Nanobody design against a Bacteroidota acyl carrier protein

The target is an acyl carrier protein from Bacteroidota: MDNKKLKETIISVVEDFFEDELEIEFDKSVTDCKLFGGDGPLDSMSLVTLLVNLEEVIEDEFNISLVLANEKAMSRRTSPFSRLNYLIDFILEEIQNSNEK

The starting nanobody, numbered sequentially along its chain, is: QVQLVESGGALVQPGGSLRLSCAASGFTIKGRTMRWYRQAPGKEREWVAGMYKVTGRKSYEDSVKGRFTISRDDARNTVYLQMNSLKPEDTAVYYCNVRVLYSYWGQGTQVTVSS

Predicted structure:
Amino acid sequence: MDNKKLKETIISVVEDFFEDELEIEFDKSVTDCKLFGGDGPLDSMSLVTLLVNLEEVIEDEFNISLVLANEKAMSRRTSPFSRLNYLIDFILEEIQNSNEK
Amino acid sequence: QVQLVESGGALVQPGGSLRLSCAASGFTIKGRTMRWYRQAPGKEREWVAGMYKVTGRKSYEDSVKGRFTISRDDARNTVYLQMNSLKPEDTAVYYCNVRVLYSYWGQGTQVTVSS
Repeated sequence: MDNKKLKETIISVVEDFFEDELEIEFDKSVTDCKLFGGDGPLDSMSLVTLLVNLEEVIEDEFNISLVLANEKAMSRRTSPFSRLNYLIDFILEEIQNSNEK
Repeated sequence: QVQLVESGGALVQPGGSLRLSCAASGFTIKGRTMRWYRQAPGKEREWVAGMYKVTGRKSYEDSVKGRFTISRDDARNTVYLQMNSLKPEDTAVYYCNVRVLYSYWGQGTQVTVSS
């Protein structure tokens, strides 16, 4: 697994989502951007839509099956979906945990 | 009910071009993730390209990047794969795929790249 390529792919998918679906300009050099919660640009529906899109792209490009869009992840006290850098770390961790089982 | 029919496969010389078509019926392709796969003789089927439902983002397997382009025509309910700079290793049966509740596949179209 090439974690740099995976991170770049995640950022690219989020960039496409912001620009095409939300019509918000996205600076891909900044991973400390808000996503879900507070005054972030995503509501619950758009978050789930983004997560499903990520699952599909990652499955195709990396041959890894992930389930990110689930109620368990969304109910955590500290949301991994609140900022882009948290989301990236969460996905990397989920892939590593899946591989070690 | 859901059907995918691929066409456009042919024998072509190295460096040549082909456009494959995937005509869909029983569902509308708008808002759906559509994929192309290929299977060379004696090999497992491999993913080639995807067009994803949310943003229309296009992704490609590394060996075809810059040479292949996935596209769609919603009015004709058809997905395309434009293949340029074809190489002998692109020889395969090409399938299109959609995942509604289950994966649905077409019957495939043969692409042969040979001198």

All structures and effects described here are computational predictions, judged at the binding interface and not measured.

When Y52V and T55I are introduced together into CDR2 of the starting nanobody, the first parent, the complex is predicted to be far weaker. In the parent, binder Y52 lies against target E56, V57 and D60 and hydrogen bonds to D60, while binder T55 rests on target D16, F17 and D20. The mutant cannot be placed reliably on the target. Valine lacks the reach of tyrosine and both changes remove a hydroxyl, so either could be responsible.

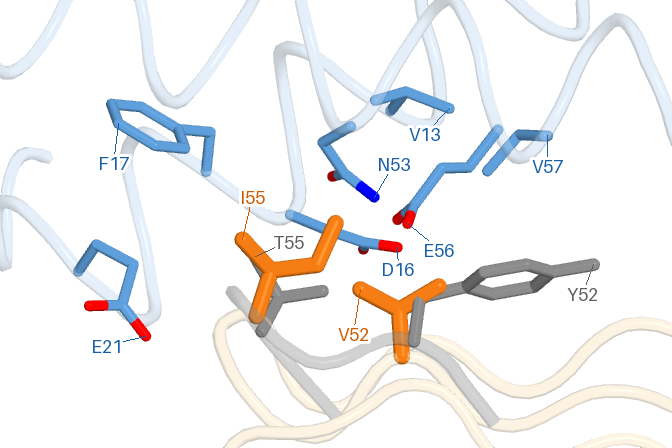
Y52V and T55I are overlaid on the parent's pose near target D16, F17, E56 and V57, with old side chains gray, new ones orange and target residues blue. These views use one predicted model apiece and draw its polar contacts as dashes; the text counts only contacts that most of the models share.

The S59F mutant, also in CDR2, is predicted to bind much more loosely than the parent. Binder S59 touches target E61 and hydrogen bonds to it, and with phenylalanine there the model finds no dependable binding position. A large nonpolar ring is probably a poor substitute for a small hydrogen bond donor beside a carboxylate.

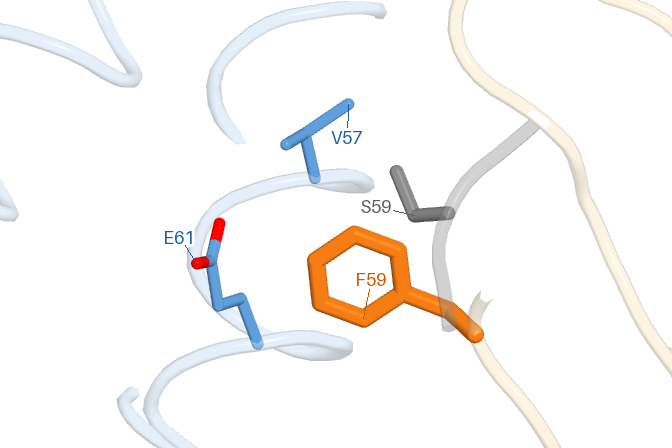
S59F is shown with target V57 and E61.

In the mutant combining T55E and S59V, predicted recognition of the target is far poorer than in the parent. Its placement is uncertain, leaving the old contacts as the guide. T55E brings a negative charge to a site beside target D16 and D20, and S59V removes the hydroxyl that bonds to target E61. Repulsion and the missing bond may both contribute.

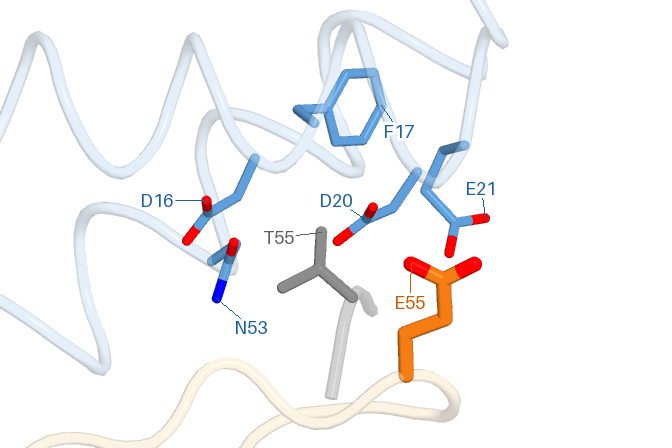
T55E is overlaid on the parent's pose among target D16, F17, D20, E21 and N53.

Owing to R99L in CDR3, the modelled complex weakens. Binder R99 only grazes target E59, yet the leucine mutant has no well-defined position on the target. So faint a contact hardly explains the result, although the positive charge may help at a distance against this acidic surface.

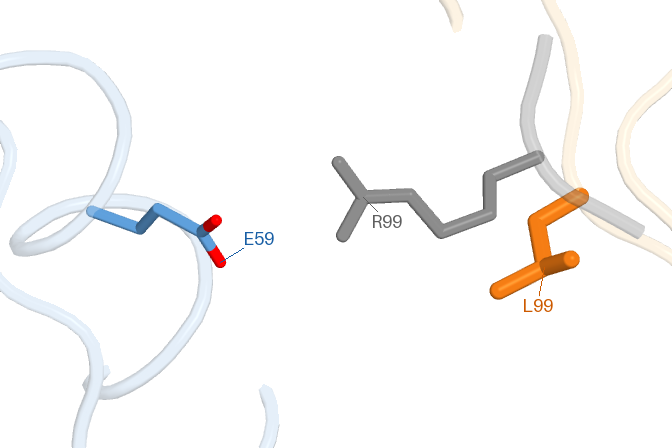
R99L is shown beside target E59.

When R35Y is introduced into CDR1, the complex is computed to be much weaker. Binder R35 sits against target D60 and forms a salt bridge with it, whereas the mutant yields no trustworthy arrangement. Tyrosine can donate a hydrogen bond, but its rigid, neutral ring apparently cannot stand in for the charged end of arginine.

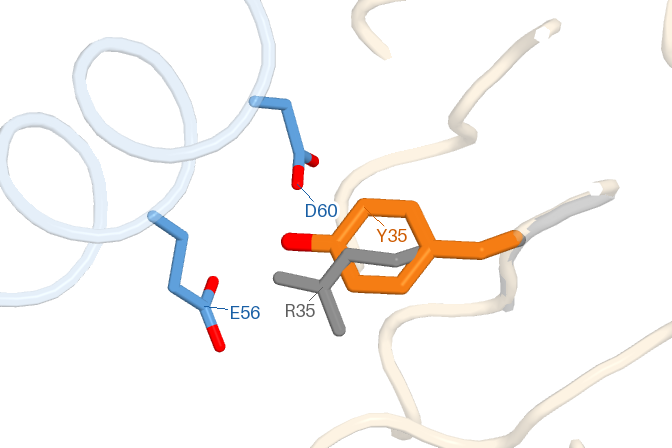
R35Y is overlaid on the parent's pose next to target E56 and D60.

Pairing Y52F with S59Y gives a mutant expected to bind far more loosely than the parent. Y52F keeps the ring but drops the hydroxyl that can bond to target D60. S59Y keeps a hydroxyl but carries it on a much larger side chain, possibly overshooting target E61. The new contacts cannot be read with confidence, and neither change can be blamed alone.

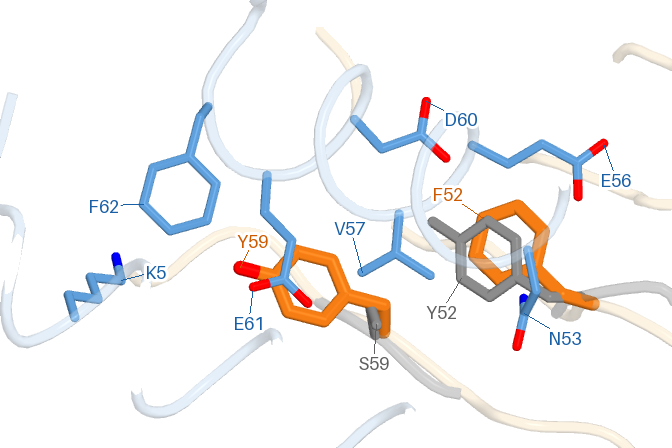
Y52F and S59Y are overlaid on the parent's pose near target E56, V57, D60 and E61.

In the R35K mutant, modelled recognition is much poorer than in the parent. Lysine keeps the positive charge that pairs with target D60, but the nanobody no longer settles into a clear position. Together with R35Y, this suggests that the site needs arginine's particular length and its flat guanidinium group, which pairs well with a carboxylate.

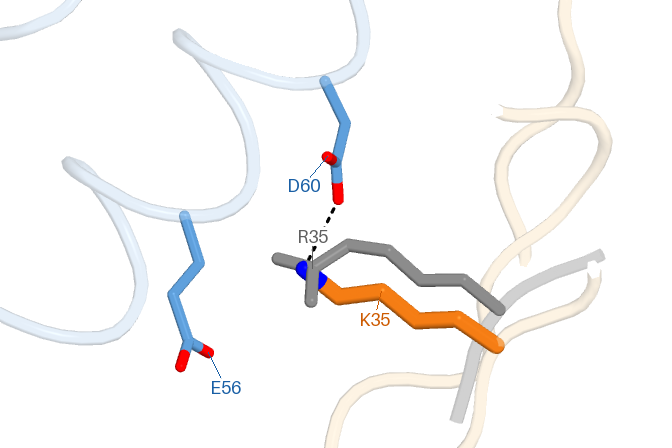
R35K is shown with target E56 and D60.

With Y52E and R99S together, the predicted complex weakens sharply. Y52E replaces the ring lying against target E56 and D60 with another acid, and R99S removes a positive charge near target E59. No reliable binding geometry emerges. Both changes make the nanobody more negative, which is likely to be unfavorable against an acidic target.

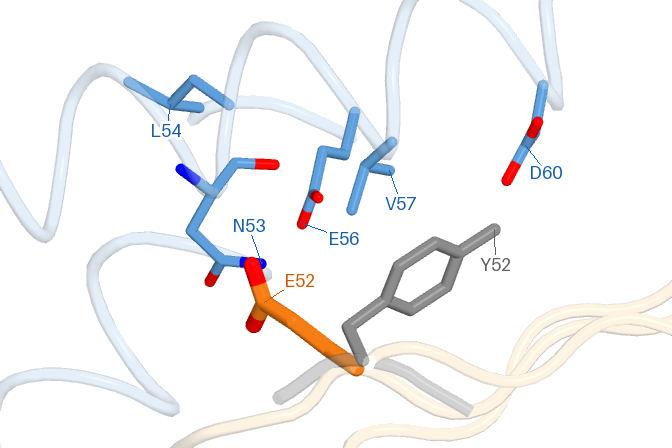
Y52E is overlaid on the parent's pose among target N53, L54, E56, V57 and D60.

When T55S and R57Q are introduced into CDR2, the complex is predicted to be far weaker. Binder R57 hydrogen bonds to target S12, touches target V13 and forms salt bridges with target D16 and E61. Glutamine is shorter and neutral, while serine at binder position 55 offers less surface to target F17. The mutant's placement is doubtful, and the two effects cannot be separated.

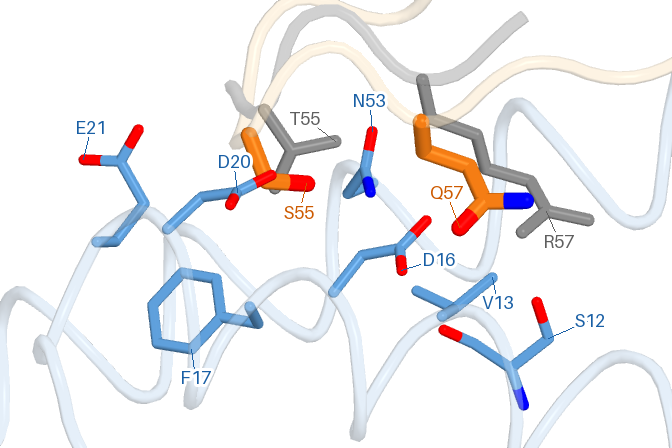
T55S and R57Q are shown near target S12, V13, D16, F17 and D20.

Y52I alone is expected to leave binding much looser than in the parent. The model cannot say where this mutant sits. Isoleucine is hydrophobic but has neither the flat ring that covers target E56 and V57 nor a hydroxyl for target D60, so hydrophobicity by itself seems insufficient here.

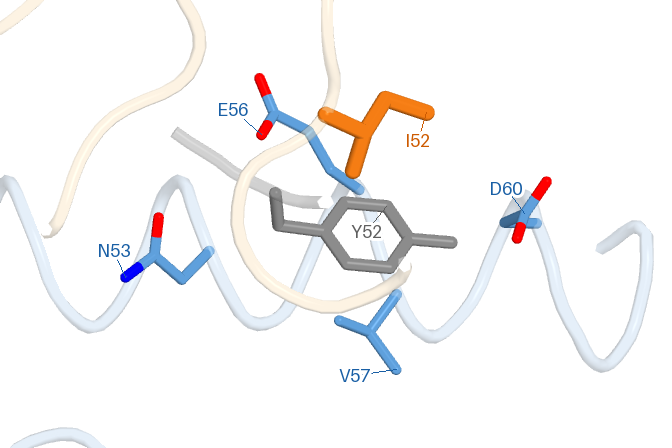
Y52I is shown with target N53, E56, V57 and D60.

In the R57Y mutant, predicted recognition is improved over the parent. Tyrosine gives up the salt bridges to target D16 and E61, keeps a hydrogen bond to target S12, and lies against target S12, V13, D16 and V57. The ring may suit the nonpolar patch formed by these valines better than arginine does. Nearby, the backbone of binder K53 gains a hydrogen bond to target N53, binder T55 trades packing against target D16 for a hydrogen bond to it, and binder V54 loses touch with target F17 and E21. This mutant becomes the parent.

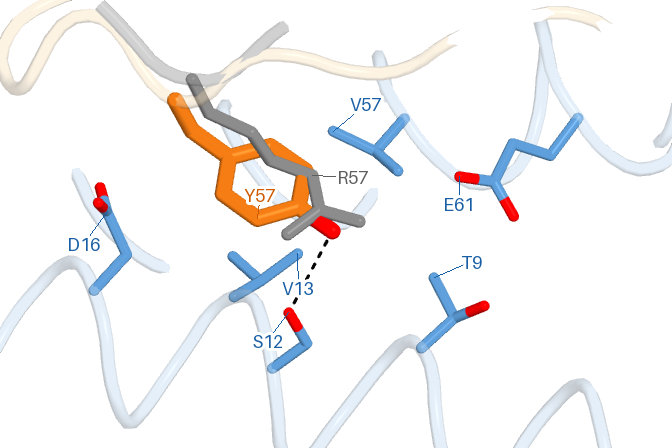
R57Y is shown among target T9, S12, V13, D16, V57 and E61.

Owing to Y52L, the modelled complex weakens greatly relative to the new parent. The tyrosine's contacts with target E56, V57 and D60 give way to an unresolved interface. Leucine fares as isoleucine does, again suggesting that this site needs the aromatic ring, its hydroxyl or both.

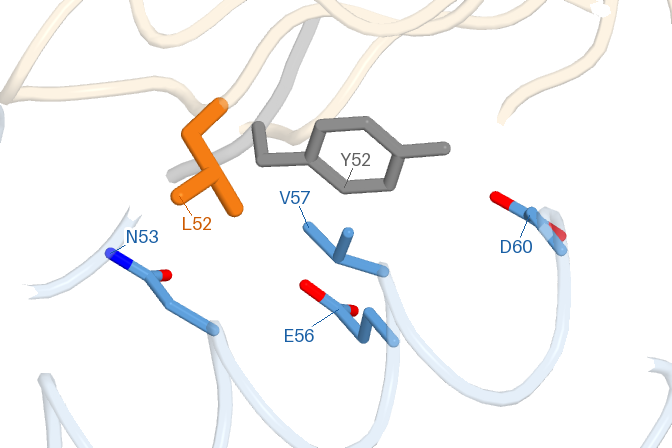
Y52L is overlaid on the parent's pose near target N53, E56, V57 and D60.

When V54F is introduced into CDR2, the complex is predicted to be tighter. Binder V54 rests against target T49, and phenylalanine has the same partner, so the contacts do not account for the gain. The larger ring may simply bury more surface there. V54F is carried forward with R57Y.

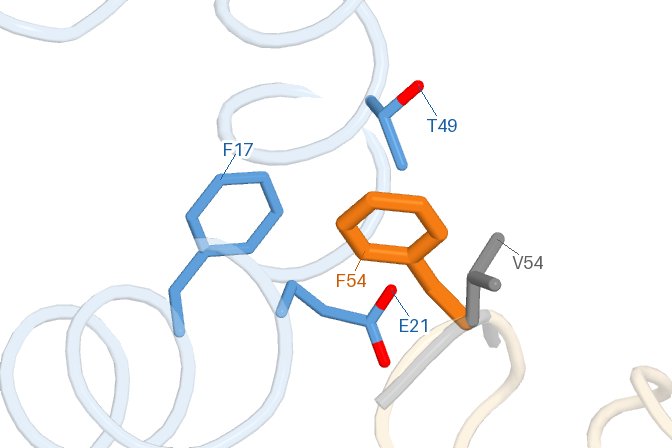
V54F is shown with target F17, E21 and T49.

F54H, at the same position, is expected to bind more loosely than the parent. Histidine still touches target T49. Elsewhere, hydrogen bonds appear from the backbone of binder G56 to target D20 and from binder Y57 to target E61, while binder T55 loses contact with target E21. The added bonds do not bring a better result, perhaps because a smaller, more polar ring covers this spot less well. Phenylalanine stays.

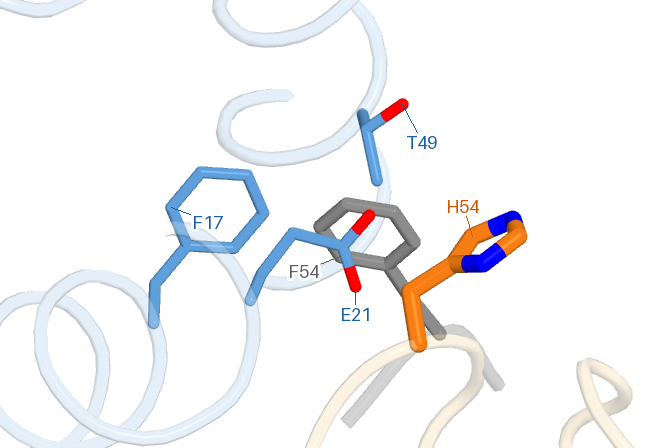
F54H is shown with target F17, E21 and T49.

In the S59T mutant, computed recognition is far poorer than in the parent. Threonine retains serine's hydrogen bond to target E61 and adds packing against that residue, so the contacts leave the large loss unexplained. Every replacement tried at binder position 59 is bulkier than serine, which may mean that there is little spare room.

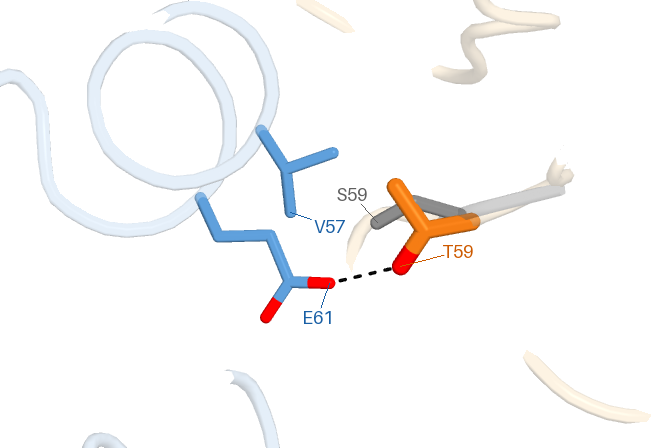
S59T is shown beside target V57 and E61.

With Y52G and F54L together, the predicted complex weakens greatly. Glycine removes the whole side chain that meets target E56, V57 and D60, and leucine replaces the ring against target T49. The mutant has no convincing fit. The earlier changes at binder position 52 make Y52G a plausible cause, but F54L is not tested separately.

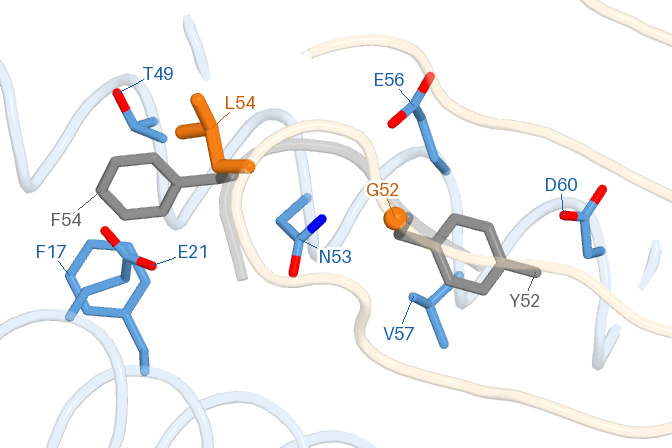
Y52G and F54L are overlaid on the parent's pose near target F17, T49, E56, V57 and D60.

When K53R in CDR2 and L101F in CDR3 are introduced, the complex is predicted to be tighter. Binder K53 engages the target only through a backbone hydrogen bond to N53. Arginine keeps that bond, lies against target V52 and E56, and adds a salt bridge to E56. Binder position 101 makes no lasting target contact as either leucine or phenylalanine. The new arginine contacts offer a possible explanation, but the gain belongs to the pair, and both changes are kept.

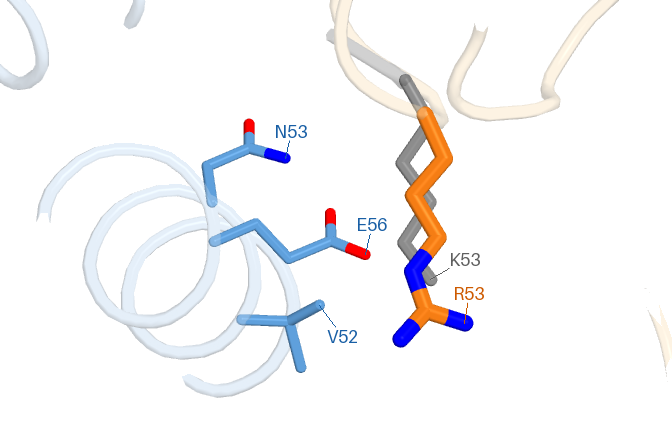
K53R is shown with target V52, N53 and E56.

The best design overall carries K53R, V54F, R57Y and L101F: QVQLVESGGALVQPGGSLRLSCAASGFTIKGRTMRWYRQAPGKEREWVAGMYRFTGYKSYEDSVKGRFTISRDDARNTVYLQMNSLKPEDTAVYYCNVRVFYSYWGQGTQVTVSS

It is predicted to bind far better than the starting nanobody, with moderate confidence in the modelled interface.

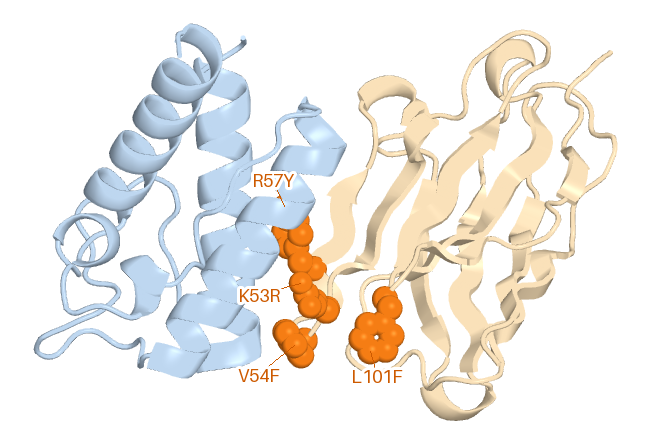
The whole final complex is shown with the target pale blue, the binder pale orange and the side chains changed by K53R, V54F, R57Y and L101F as orange spheres.

The predictions favor a binder that meets this acidic, largely helical surface mainly through CDR2, with hydrogen bond donors and well-placed positive charges. Target D60 is central, held by binder R35, Y52 and framework W47. Binder position 35 favors arginine even over lysine, position 52 favors tyrosine over aliphatic side chains, and position 59 favors a small serine bonded to target E61. In the final model, binder T33 and R53 engage target E56, binder T55 touches target F17 and E21 and bonds to target N53, and framework D62 of the binder pairs with target K5.

Aromatic rings are favored at binder position 54, where phenylalanine covers target T49, and at position 57, where tyrosine lies against target V13 and V57 and is preferred even at the cost of salt bridges. Arginine at binder position 53 is favored in combination with F101. The predictions argue against replacing binder R35 or Y52, enlarging S59, putting histidine at 54 or trading R99 for leucine. Adding acidic side chains to CDR2 also looks unfavorable, although that evidence comes only from paired changes.